# Reading a Binder's Grip, Mutation by Mutation

## The surface under the binder

The target is a putative Se/S carrier protein-like domain-containing protein from Clostridiaceae. The binder, an antibody Fv, covers a mostly helical and strongly charged patch. Gln23, Lys26 and Glu27 lie on one helix, which runs into a loop at Lys28 and Ile29. Glu53 leads into a second helix carrying Gly56, Lys60, Val61, Glu63, Gln64 and Glu65, with Asn66 just beyond. Lysines and glutamates sit side by side, so a binder needs matching charges, polar groups and some flat, greasy surface.

Target: MSQQGFYVVVFDSTHHAISAEKQLKKEKIAFNVIPTPREITASCGLSIKFNAEVLGTVQKVVEQENIAVKGVYIIEKLHDRKRVTQVS

Starting binder: VH: EVQLVQSGAEVKKPGASVKVSCKASGYTITDSFMYWVRQAPGQGLEWIGEIAPRTGKTNFNEKFKSRATLTVDTSTSTAYLELSSLRSEDTAVYYCARGLTMDYWGQGTLVTVSS VL: DIQMTQSPSSLSASVGDRVTITCKASQNIYANLAWFQQKPGKAPKGLIYSAKKLESGVPSRFSGSGSGTDFTLTISSLQPEDFATYYCQQHNPNSWTFGQGTKVEIK

Predicted structure:
């Protein structure tokens, strides 16, 4: 299968998105800030993209720091389409 | 400069408790997880637990879960490990370490448990 | 629990030698592995995080490699200050384990 996927944590609060970015950076977790994918309805236009290897750590950070998220999604490119699945 | 300064050495009898302090300076203590690790004489490193200082949420090595308590006083920028029901096997140097990568460590606190 | 096994337990080497230490995880940990250096009477010092990324101030003679279950720390040209015990460490969201250590001694 030639599809590649990545994870995104999505927010409804800009304050929480900024808090997550700062905390993840301070913990040296690999991530990128991206525009929230159009397929996901959210009040905050910024999301955090990361790979599978840090999924559990990202979830731990947002939970233990009381950072409110809309959800965590996996985004997969399947040939000529995207599949967006909420995983938490 | 980031520093973690721990309390001095302790001598305890079996059955007692010990409370080790770790004072953070050079950064805001709520910005990073705090970890506790110990090292018995001549032995390797053993993880005890972690605390998120902003929320007080903790996670423990199952071996210590029933006897260890982790707290943080953000007003004094100080983290604490309390270990109860001490045994001779708890004789070790106890370290605090900052952050997921444990990039800064305290100098260690020797706890000796003997009758 | 994830078990971490280092090899060798100890080794003797001379200044200038290339030193390789391995660490094996009992299950896939992706690249979630760190390396630490500890000298007698001192706290451990972080060297490598995320399997291959150098901590700030760590000399470039140190390098890490590997992913999944098999990891390697390499010192390309051993210096007098590098004689120490080295530990690998893995993490998952809820637990952390260290390897048993590898003592690097002067020959």
């Amino acid at each position: 299968m030639s599809q590649q996927g990545f994870y995104v944590v999505v927010f409804d609060s800009t304050h929480h998105a900024i808090s997550a970015e700062k905390q993840l950076k301070k913990e040296k977790i690999a991530f990128n800030v991206i525009p929230t994918p159009r397929e996901i309805t959210a009040s905050c236009g910024l999301s955090i993209k990361f790979n599978a290897e840090v999924l559990g750590t990202v979830q731990k950070v947002v939970e233990q720091e009381n950072i409110a998220v809309k959800g965590v999604y996996i985004i997969e490119k399947l040939h000529d389409r995207k599949r967006v699945t909420q995983v938490s | 400069e980031v520093q973690l300064v721990q309390s001095g050495a302790e001598v305890k009898k079996p059955g007692a408790s010990v409370k080790v302090s770790c004072k953070a300076s050079g950064y805001t203590i709520t910005d990073s997880f705090m970890y506790w690790v110990r090292q018995a004489p001549g032995q390797g490193l053993e993880w005890i637990g972690e605390i998120a200082p902003r929320t007080g949420k903790t996670n423990f090595n199952e071996k210590f879960k029933s006897r260890a308590t982790l707290t943080v006083d953000t007003s004094t920028s100080t983290a604490y490990l309390e270990l109860s029901s001490l045994r001779s096997e708890d004789t070790a140097v106890y370290y605090c370490a900052r952050g997921l990568t444990m990039d800064y460590w305290g100098q260690g606190t020797l706890v000796t448990v003997s009758s | 629990d994830i078990q971490m096994t280092q090899s060798p337990s100890s080794l003797s080497a001379s200044v200038g030698d290339r030193v390789t230490i391995t660490c094996k995880a009992s299950q896939n940990i992706y690249a979630n592995l760190a390396w630490f250096q500890q000298k007698p009477g001192k706290a451990p010092k972080g060297l490598i995080y995320s399997a291959k990324k150098l901590e700030s101030g760590v000399p470039s003679r140190f390098s890490g490699s590997g992913s999944g279950t098999d990891f390697t720390l390499t010192i390309s040209s051993l210096q007098p200050e590098d004689f120490a015990t080295y530990y690998c460490q893995q993490h998952n969201p809820n637990s952390w384990t260290f390897g048993q250590g590898t003592k690097v001694e002067i020959k």

H: marks the binder's heavy chain and L: its light chain; numbers simply count along each chain. The leading design at any point is the incumbent, and each variant is built from it. All structures and binding outcomes here are computed, not measured at the bench.

## H:p.Asp31Tyr

Does H:p.Asp31Tyr reduce the binder's affinity for the target?

Prediction: Yes, affinity seems to decrease, and the incumbent stays. In CDR-H1, H:Asp31 pairs its charge with target Lys26 and makes a backbone hydrogen bond to Gln23. H:Tyr31 still rests against Lys26 but loses both of those bonds. Tyrosine has no negative charge to offer a lysine, which probably contributes.

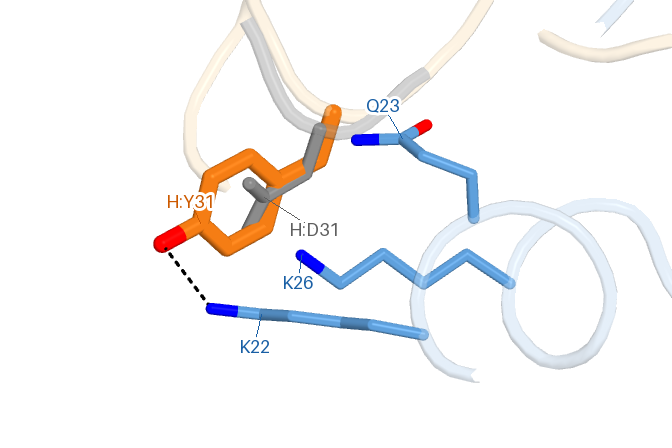
H:p.Asp31Tyr, with the old side chain gray, the new one orange and target Lys22, Gln23 and Lys26 blue. Here and below, any dashes link polar atoms that lie close in one sampled model; a bond that most other predictions lack is treated as absent in the text.

## H:p.Arg54Lys/H:p.Thr55Ile

Could you kindly advise me whether H:p.Arg54Lys/H:p.Thr55Ile weakens or strengthens the grip of this binder on the target?

Prediction: Weakens it, by a large margin; neither mutation is kept. In CDR-H2, H:Arg54 bonds to target Gln23 and Glu65, while H:Thr55 bonds to the backbone of Gln64 and lies against Glu65 and Asn66. The variant's pose is too uncertain to read new contacts. Isoleucine cannot replace threonine's side-chain hydrogen bond, a likely cost, but the two mutations are not separated.

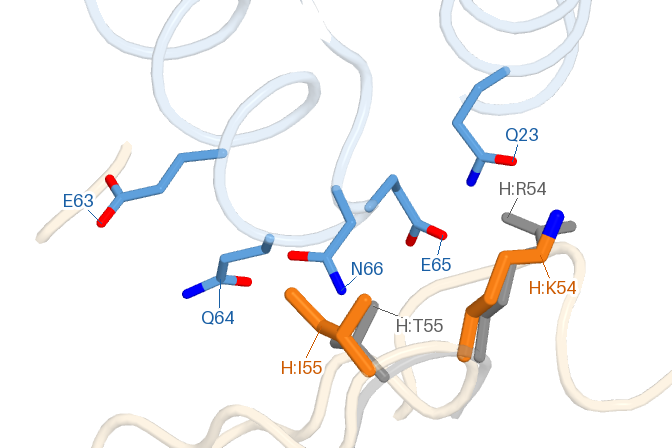
H:p.Arg54Lys/H:p.Thr55Ile laid onto the earlier design's pose, near target Gln23, Glu63, Gln64, Glu65 and Asn66.

## H:p.Leu100Ile/H:p.Asp103Gly

Where does the H:p.Leu100Ile/H:p.Asp103Gly variant land relative to the incumbent?

Prediction: On par, so the incumbent stays. In CDR-H3, H:Ile100 keeps the backbone hydrogen bond to target Glu27 and the contact with its side chain, but leaves Ile29. H:Gly103 gives up the salt bridge that H:Asp103 makes with Lys28. H:Arg54 also loses its bonds to Gln23 and Glu65. The contacts alone would suggest a weaker binder, and they don't explain the level result.

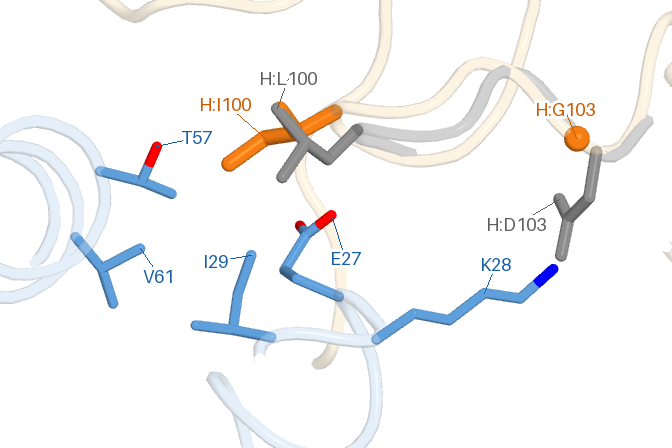
H:p.Leu100Ile/H:p.Asp103Gly near target Glu27, Lys28, Ile29, Thr57 and Val61.

## L:p.Tyr30Ala/L:p.Pro93Ser

Does the L:p.Tyr30Ala/L:p.Pro93Ser variant hold on to the target more tightly?

Prediction: Seemingly not; its grip loosens greatly, and the incumbent stays. L:Tyr30 in CDR-L1 covers target Glu53, and L:Pro93 in CDR-L3 sits against Gly56 and Lys60. No dependable pose emerges for the variant. Both replacements are smaller, so lost contact surface is a plausible reason, though the blame cannot be divided.

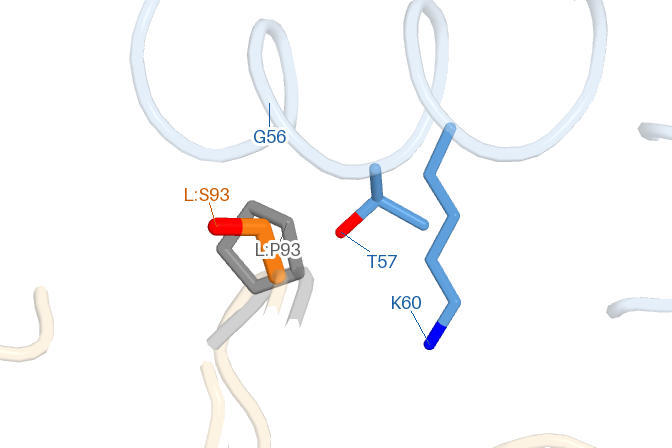
L:p.Pro93Ser laid onto the earlier design's pose, near target Gly56, Thr57 and Lys60.

## H:p.Thr101Gly/L:p.Ala31Gly

Does H:p.Thr101Gly/L:p.Ala31Gly reduce the binder's affinity for the target?

Prediction: Yes, affinity seems to fall sharply, and the incumbent stays. H:Thr101 in CDR-H3 lies against target Lys28, whereas L:Ala31 in CDR-L1 only grazes Glu53. The variant's pose is unreliable. Glycine makes a chain more flexible, so two looser loops may be part of the problem.

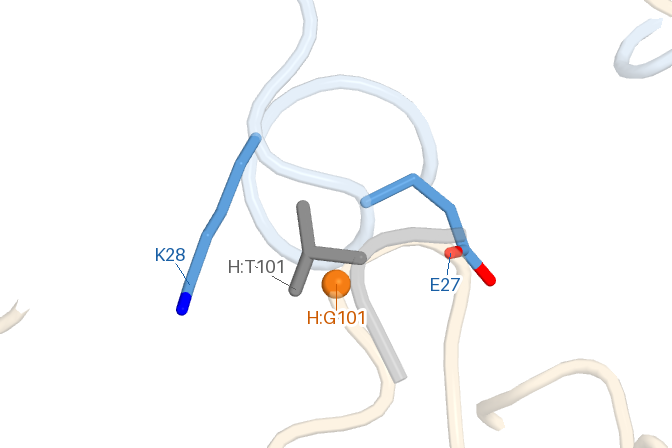
H:p.Thr101Gly laid onto the earlier design's pose, near target Glu27 and Lys28.

## H:p.Leu100Ala/L:p.Ala31Gly

Could you kindly advise me whether H:p.Leu100Ala/L:p.Ala31Gly weakens or strengthens the grip of this binder on the target?

Prediction: Weakens it, again by a large margin; the incumbent stays. H:Leu100 touches target Glu27 and Ile29, and alanine is too short to fill the same space. That may matter, but L:p.Ala31Gly comes along too, and the uncertain pose leaves their shares unresolved.

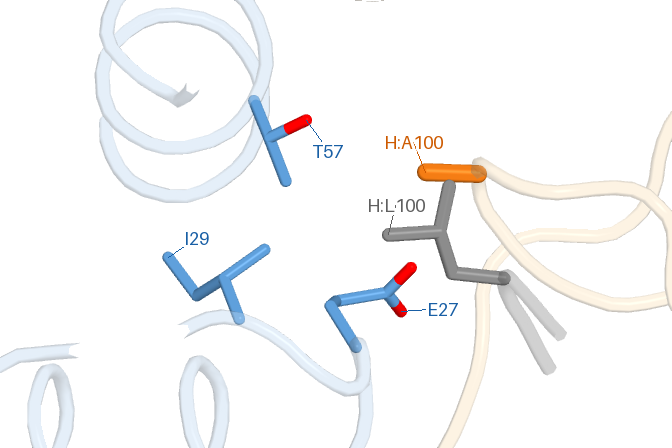
H:p.Leu100Ala near target Glu27, Ile29 and Thr57.

## H:p.Asp31Gln/H:p.Ser32Asn

Where does the H:p.Asp31Gln/H:p.Ser32Asn variant land relative to the incumbent?

Prediction: Above it, and both mutations are carried forward. H:Gln31 loses the salt bridge with target Lys26 but keeps the contact there and the backbone hydrogen bond to Gln23. H:Ser32 makes only slight contact, while H:Asn32 bonds to the backbone of Lys26 and to Glu27. Asparagine's longer polar side chain may repay the lost charge pair, though the two mutations are never tested apart.

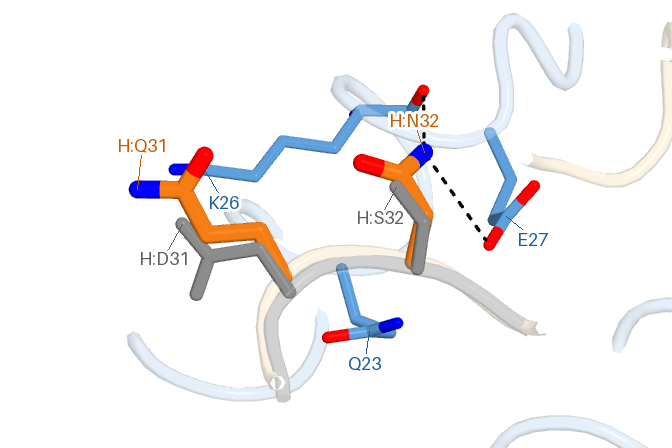
H:p.Asp31Gln/H:p.Ser32Asn near target Gln23, Lys26 and Glu27.

## L:p.Asn94Trp

Does the L:p.Asn94Trp variant hold on to the target more tightly?

Prediction: Seemingly yes, and the mutation is carried forward. In CDR-L3, L:Asn94 just grazes target Lys60. L:Trp94 spreads across Lys60, Glu63 and Gln64. The large aromatic ring probably helps by covering the long side chains on this helix.

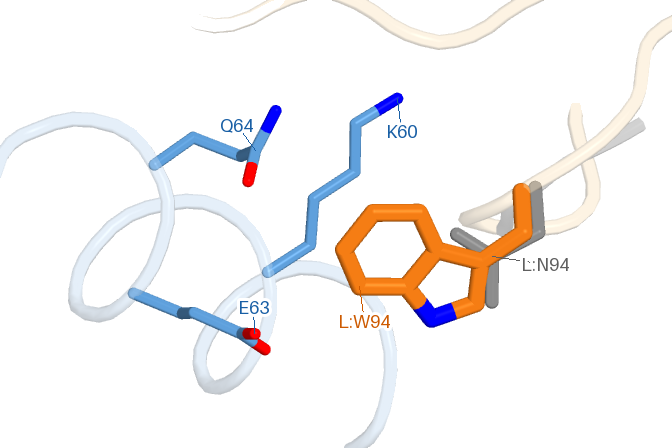
L:p.Asn94Trp near target Lys60, Glu63 and Gln64.

## H:p.Leu100Arg

Does H:p.Leu100Arg reduce the binder's affinity for the target?

Prediction: No, affinity seems steady, and the incumbent stays. H:Arg100 keeps the contacts of H:Leu100 with target Glu27 and Ile29, and its side chain adds hydrogen bonds to the backbone of Glu27 and Lys28. Meanwhile, H:Asn32 loses its bond to Glu27. Gain and loss may roughly cancel.

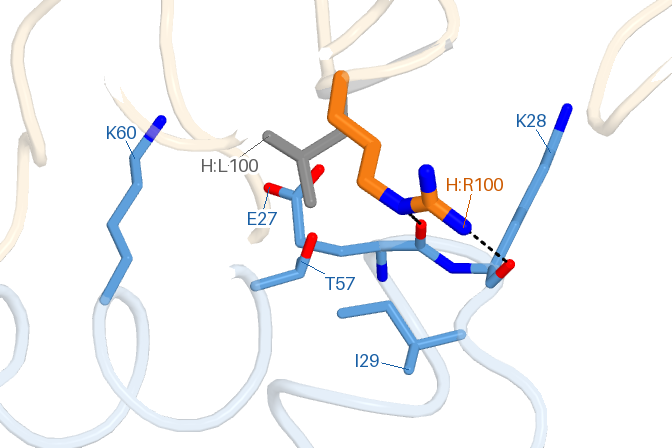
H:p.Leu100Arg near target Glu27, Lys28, Ile29, Thr57 and Lys60.

## H:p.Phe33Val

Could you kindly advise me whether H:p.Phe33Val weakens or strengthens the grip of this binder on the target?

Prediction: Weakens it, so the incumbent stays. In CDR-H1, H:Phe33 covers target Lys60, Val61 and Gln64. H:Val33 keeps the backbone hydrogen bond to Glu27 but loses that whole side-chain contact. Valine is smaller and has no ring, which likely explains the drop.

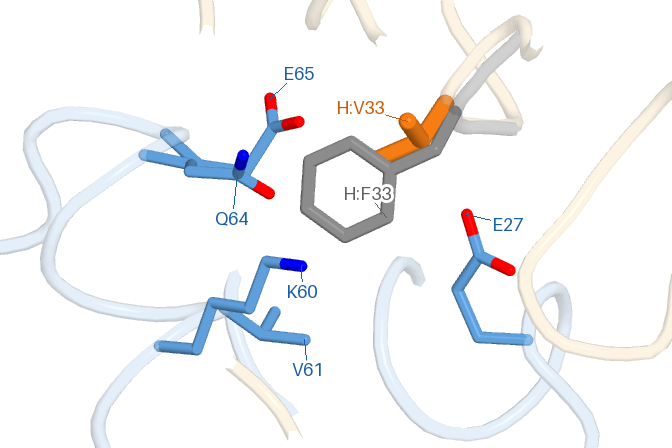
H:p.Phe33Val near target Glu27, Lys60, Val61, Gln64 and Glu65.

## H:p.Leu100Ile/L:p.Trp96Ile

Where does the H:p.Leu100Ile/L:p.Trp96Ile variant land relative to the incumbent?

Prediction: Above it, and both mutations are carried forward. H:Ile100 stays on target Glu27 but leaves Ile29. L:Trp96, in CDR-L3, has little contact with Lys60 to lose, and L:Ile96 has none that lasts. Elsewhere, H:Tyr35 gains a hydrogen bond to Lys60. The contacts don't settle why the pair does better, or which mutation matters.

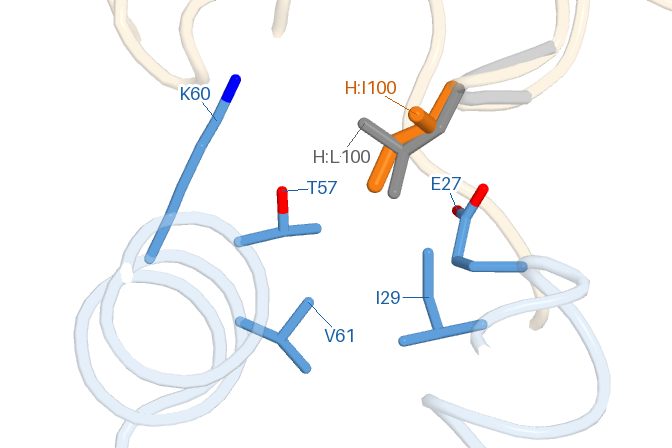
H:p.Leu100Ile near target Glu27, Ile29, Thr57, Lys60 and Val61.

## H:p.Tyr35Trp/L:p.Tyr30Val

Does the H:p.Tyr35Trp/L:p.Tyr30Val variant hold on to the target more tightly?

Prediction: Seemingly not; its grip loosens, and the incumbent stays. H:Trp35 loses the hydrogen bond that H:Tyr35 makes to target Lys60, while L:Val30 still rests on Glu53. H:Phe33 also leaves Lys60, and H:Arg54 loses its salt bridge with Glu65. These losses fit the drop, but do not isolate its source.

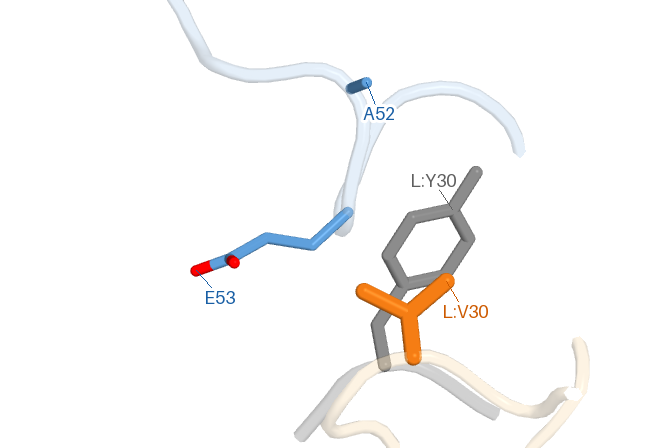
L:p.Tyr30Val near target Ala52 and Glu53.

## H:p.Lys57Ser/L:p.Pro93Leu

Does H:p.Lys57Ser/L:p.Pro93Leu reduce the binder's affinity for the target?

Prediction: Yes, affinity seems to fall steeply, and the incumbent stays. H:Lys57, in CDR-H2, bonds to the backbone of target Glu63 and to Asn66; the shorter H:Ser57 makes neither bond. L:Pro93 touches Gly56, Thr57 and Lys60, while L:Leu93 holds no lasting contact. Losses on both chains may add up.

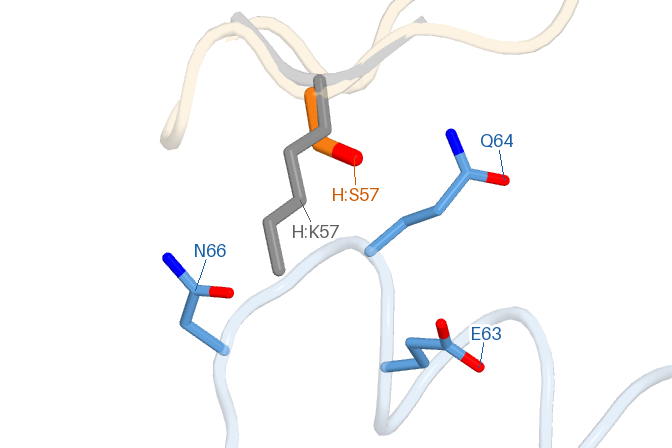
H:p.Lys57Ser near target Glu63, Gln64 and Asn66.

## H:p.Thr58Val/H:p.Gly99Pro

Could you kindly advise me whether H:p.Thr58Val/H:p.Gly99Pro weakens or strengthens the grip of this binder on the target?

Prediction: Weakens it severely; the incumbent stays. H:Thr58 in CDR-H2 makes a backbone hydrogen bond to target Gln64, and H:Gly99 in CDR-H3 lightly brushes Glu27. With no trustworthy pose, the cause stays open. Proline is far more rigid than glycine and may disturb the loop.

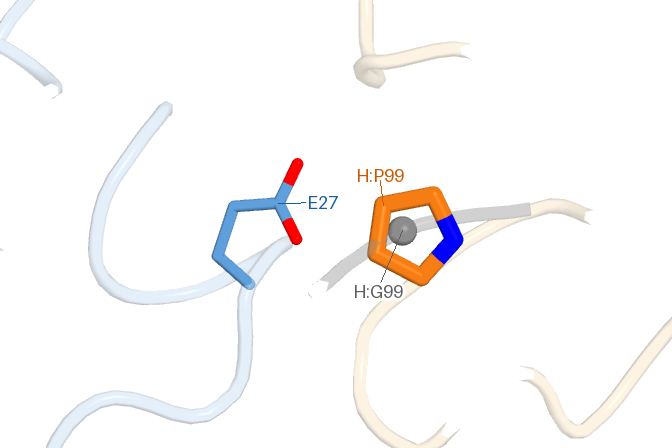
H:p.Gly99Pro laid onto the earlier design's pose, near target Glu27.

## L:p.Pro93Leu/L:p.Trp94Arg

Where does the L:p.Pro93Leu/L:p.Trp94Arg variant land relative to the incumbent?

Prediction: Far below it, so the incumbent stays. L:Arg94 forms a salt bridge with target Glu63 but gives up the broad contact of L:Trp94 with Lys60 and Gln64. L:Leu93 again loses the contacts of L:Pro93. One new charge pair apparently does not make up for the lost surface.

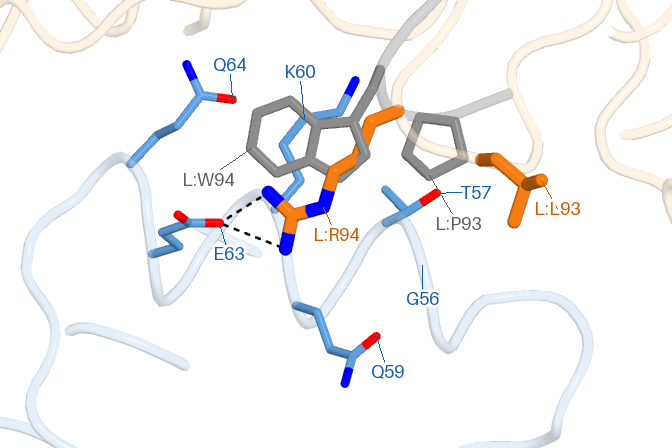
L:p.Pro93Leu/L:p.Trp94Arg near target Gly56, Thr57, Gln59, Lys60, Glu63 and Gln64.

## H:p.Phe33Tyr/H:p.Gly99Gln

Does the H:p.Phe33Tyr/H:p.Gly99Gln variant hold on to the target more tightly?

Prediction: Seemingly not; its grip loosens greatly, and the incumbent stays. H:Tyr33 gains a hydrogen bond to target Glu65, yet loses the backbone bond to Glu27 and the contact with Val61. H:Gln99 adds only faint touches on Lys26 and Lys28, and H:Asn32 loses its bond to the backbone of Lys26. The added bulk of glutamine may disturb this area, but the mutations are not separated.

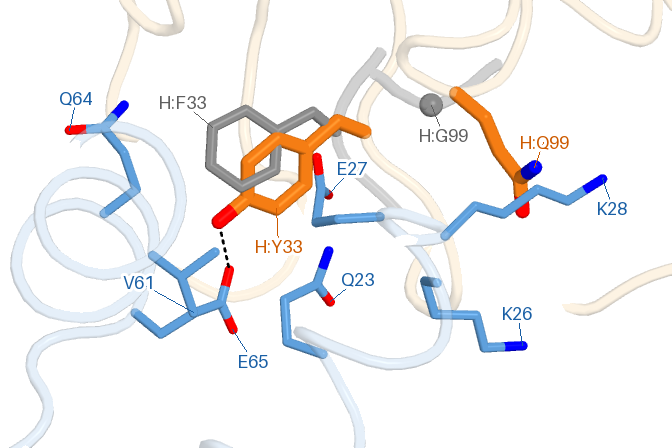
H:p.Phe33Tyr/H:p.Gly99Gln near target Gln23, Lys26, Glu27, Lys28, Val61, Gln64 and Glu65.

## H:p.Gln31Glu/H:p.Lys57Tyr

Does H:p.Gln31Glu/H:p.Lys57Tyr reduce the binder's affinity for the target?

Prediction: Yes, affinity seems to decrease, and the incumbent stays. H:Glu31 gains a salt bridge with target Lys26. H:Tyr57 still lies against Gln64 but loses the bonds of H:Lys57 to the Glu63 backbone and Asn66. The losses at 57 may outweigh the new charge pair.

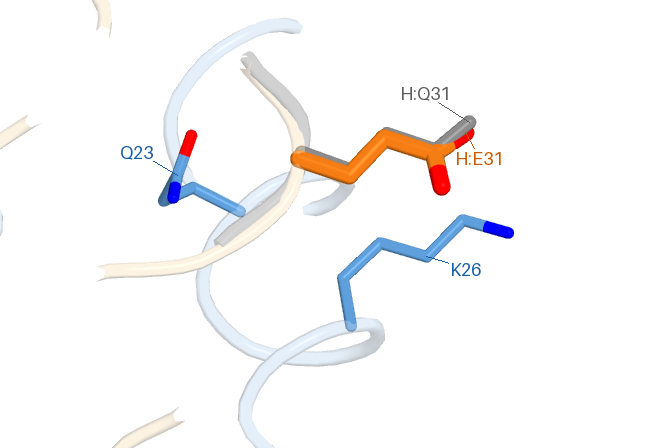
H:p.Gln31Glu near target Gln23 and Lys26.

## H:p.Ala52Val/L:p.Tyr30Trp

Could you kindly advise me whether H:p.Ala52Val/L:p.Tyr30Trp weakens or strengthens the grip of this binder on the target?

Prediction: Neither, the grip is essentially unchanged, and the incumbent stays. H:Val52, in CDR-H2, adds contact with target Glu65, and L:Trp30 adds contact with Ala52. Against that, H:Tyr35 loses its bond to Lys60 and L:Trp94 leaves Glu63. Larger side chains here seem to trade one contact for another.

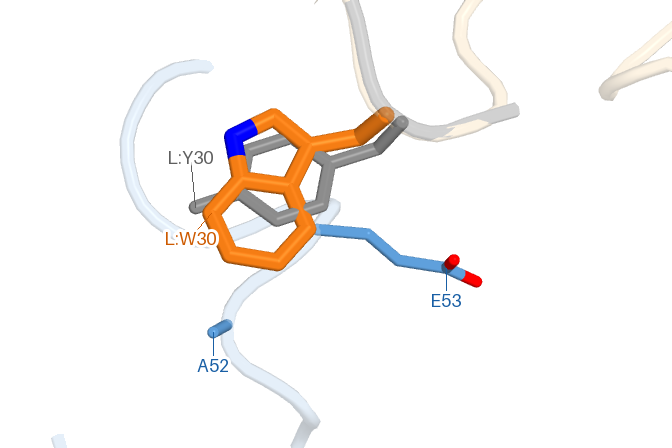
L:p.Tyr30Trp near target Ala52 and Glu53.

## The design that leads at the end

The overall best is the H:p.Leu100Ile/L:p.Trp96Ile variant, which also carries H:p.Asp31Gln, H:p.Ser32Asn and L:p.Asn94Trp. Its predicted affinity is far better than the starting binder's.

Final binder: VH: EVQLVQSGAEVKKPGASVKVSCKASGYTITQNFMYWVRQAPGQGLEWIGEIAPRTGKTNFNEKFKSRATLTVDTSTSTAYLELSSLRSEDTAVYYCARGITMDYWGQGTLVTVSS VL: DIQMTQSPSSLSASVGDRVTITCKASQNIYANLAWFQQKPGKAPKGLIYSAKKLESGVPSRFSGSGSGTDFTLTISSLQPEDFATYYCQQHNPWSITFGQGTKVEIK

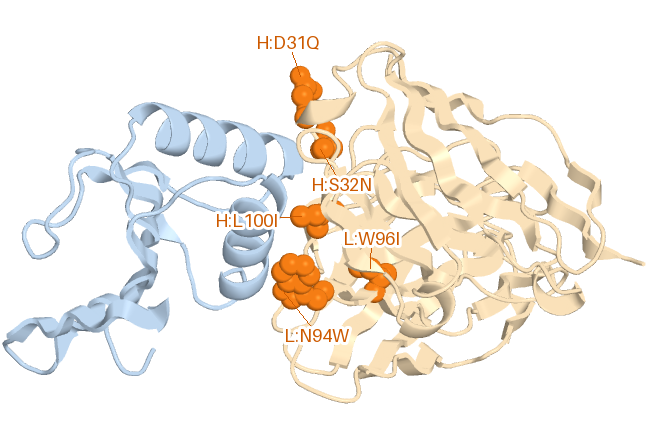
The whole final complex, with the target pale blue, the binder pale orange and the side chains that differ from the start as orange spheres.

## What this target wants from a binder

The predictions favor broad aromatic cover over the helix around target Lys60. L:Trp94 has the clearest support, since it improves on asparagine alone. H:Phe33 is next: valine alone is worse, and tyrosine fares badly alongside H:p.Gly99Gln.

Around target Gln23, Lys26 and Glu27, they favor polar side chains, with H:Gln31 and H:Asn32 credited only as a pair. A charge pair with Lys26 looks helpful at most, not decisive.

H:Lys57 seems worth keeping for its bonds near target Glu63 and Asn66, and L:Pro93 for its contact with Gly56 and Lys60. Every variant changing either one is predicted worse, though always with a second mutation. The same caution applies to H:Arg54 and H:Thr55, changed only together.

H:100 is more forgiving: leucine, isoleucine and arginine all appear workable, while alanine appears only in a much weaker pair. L:Tyr30 can apparently become tryptophan at no net cost, at least beside H:p.Ala52Val.

The predictions advise against trading aromatic surface for a single charge, and against altering H:Gly99 or adding glycine at H:101 or L:31. Those last warnings rest on paired mutations, so they remain tentative.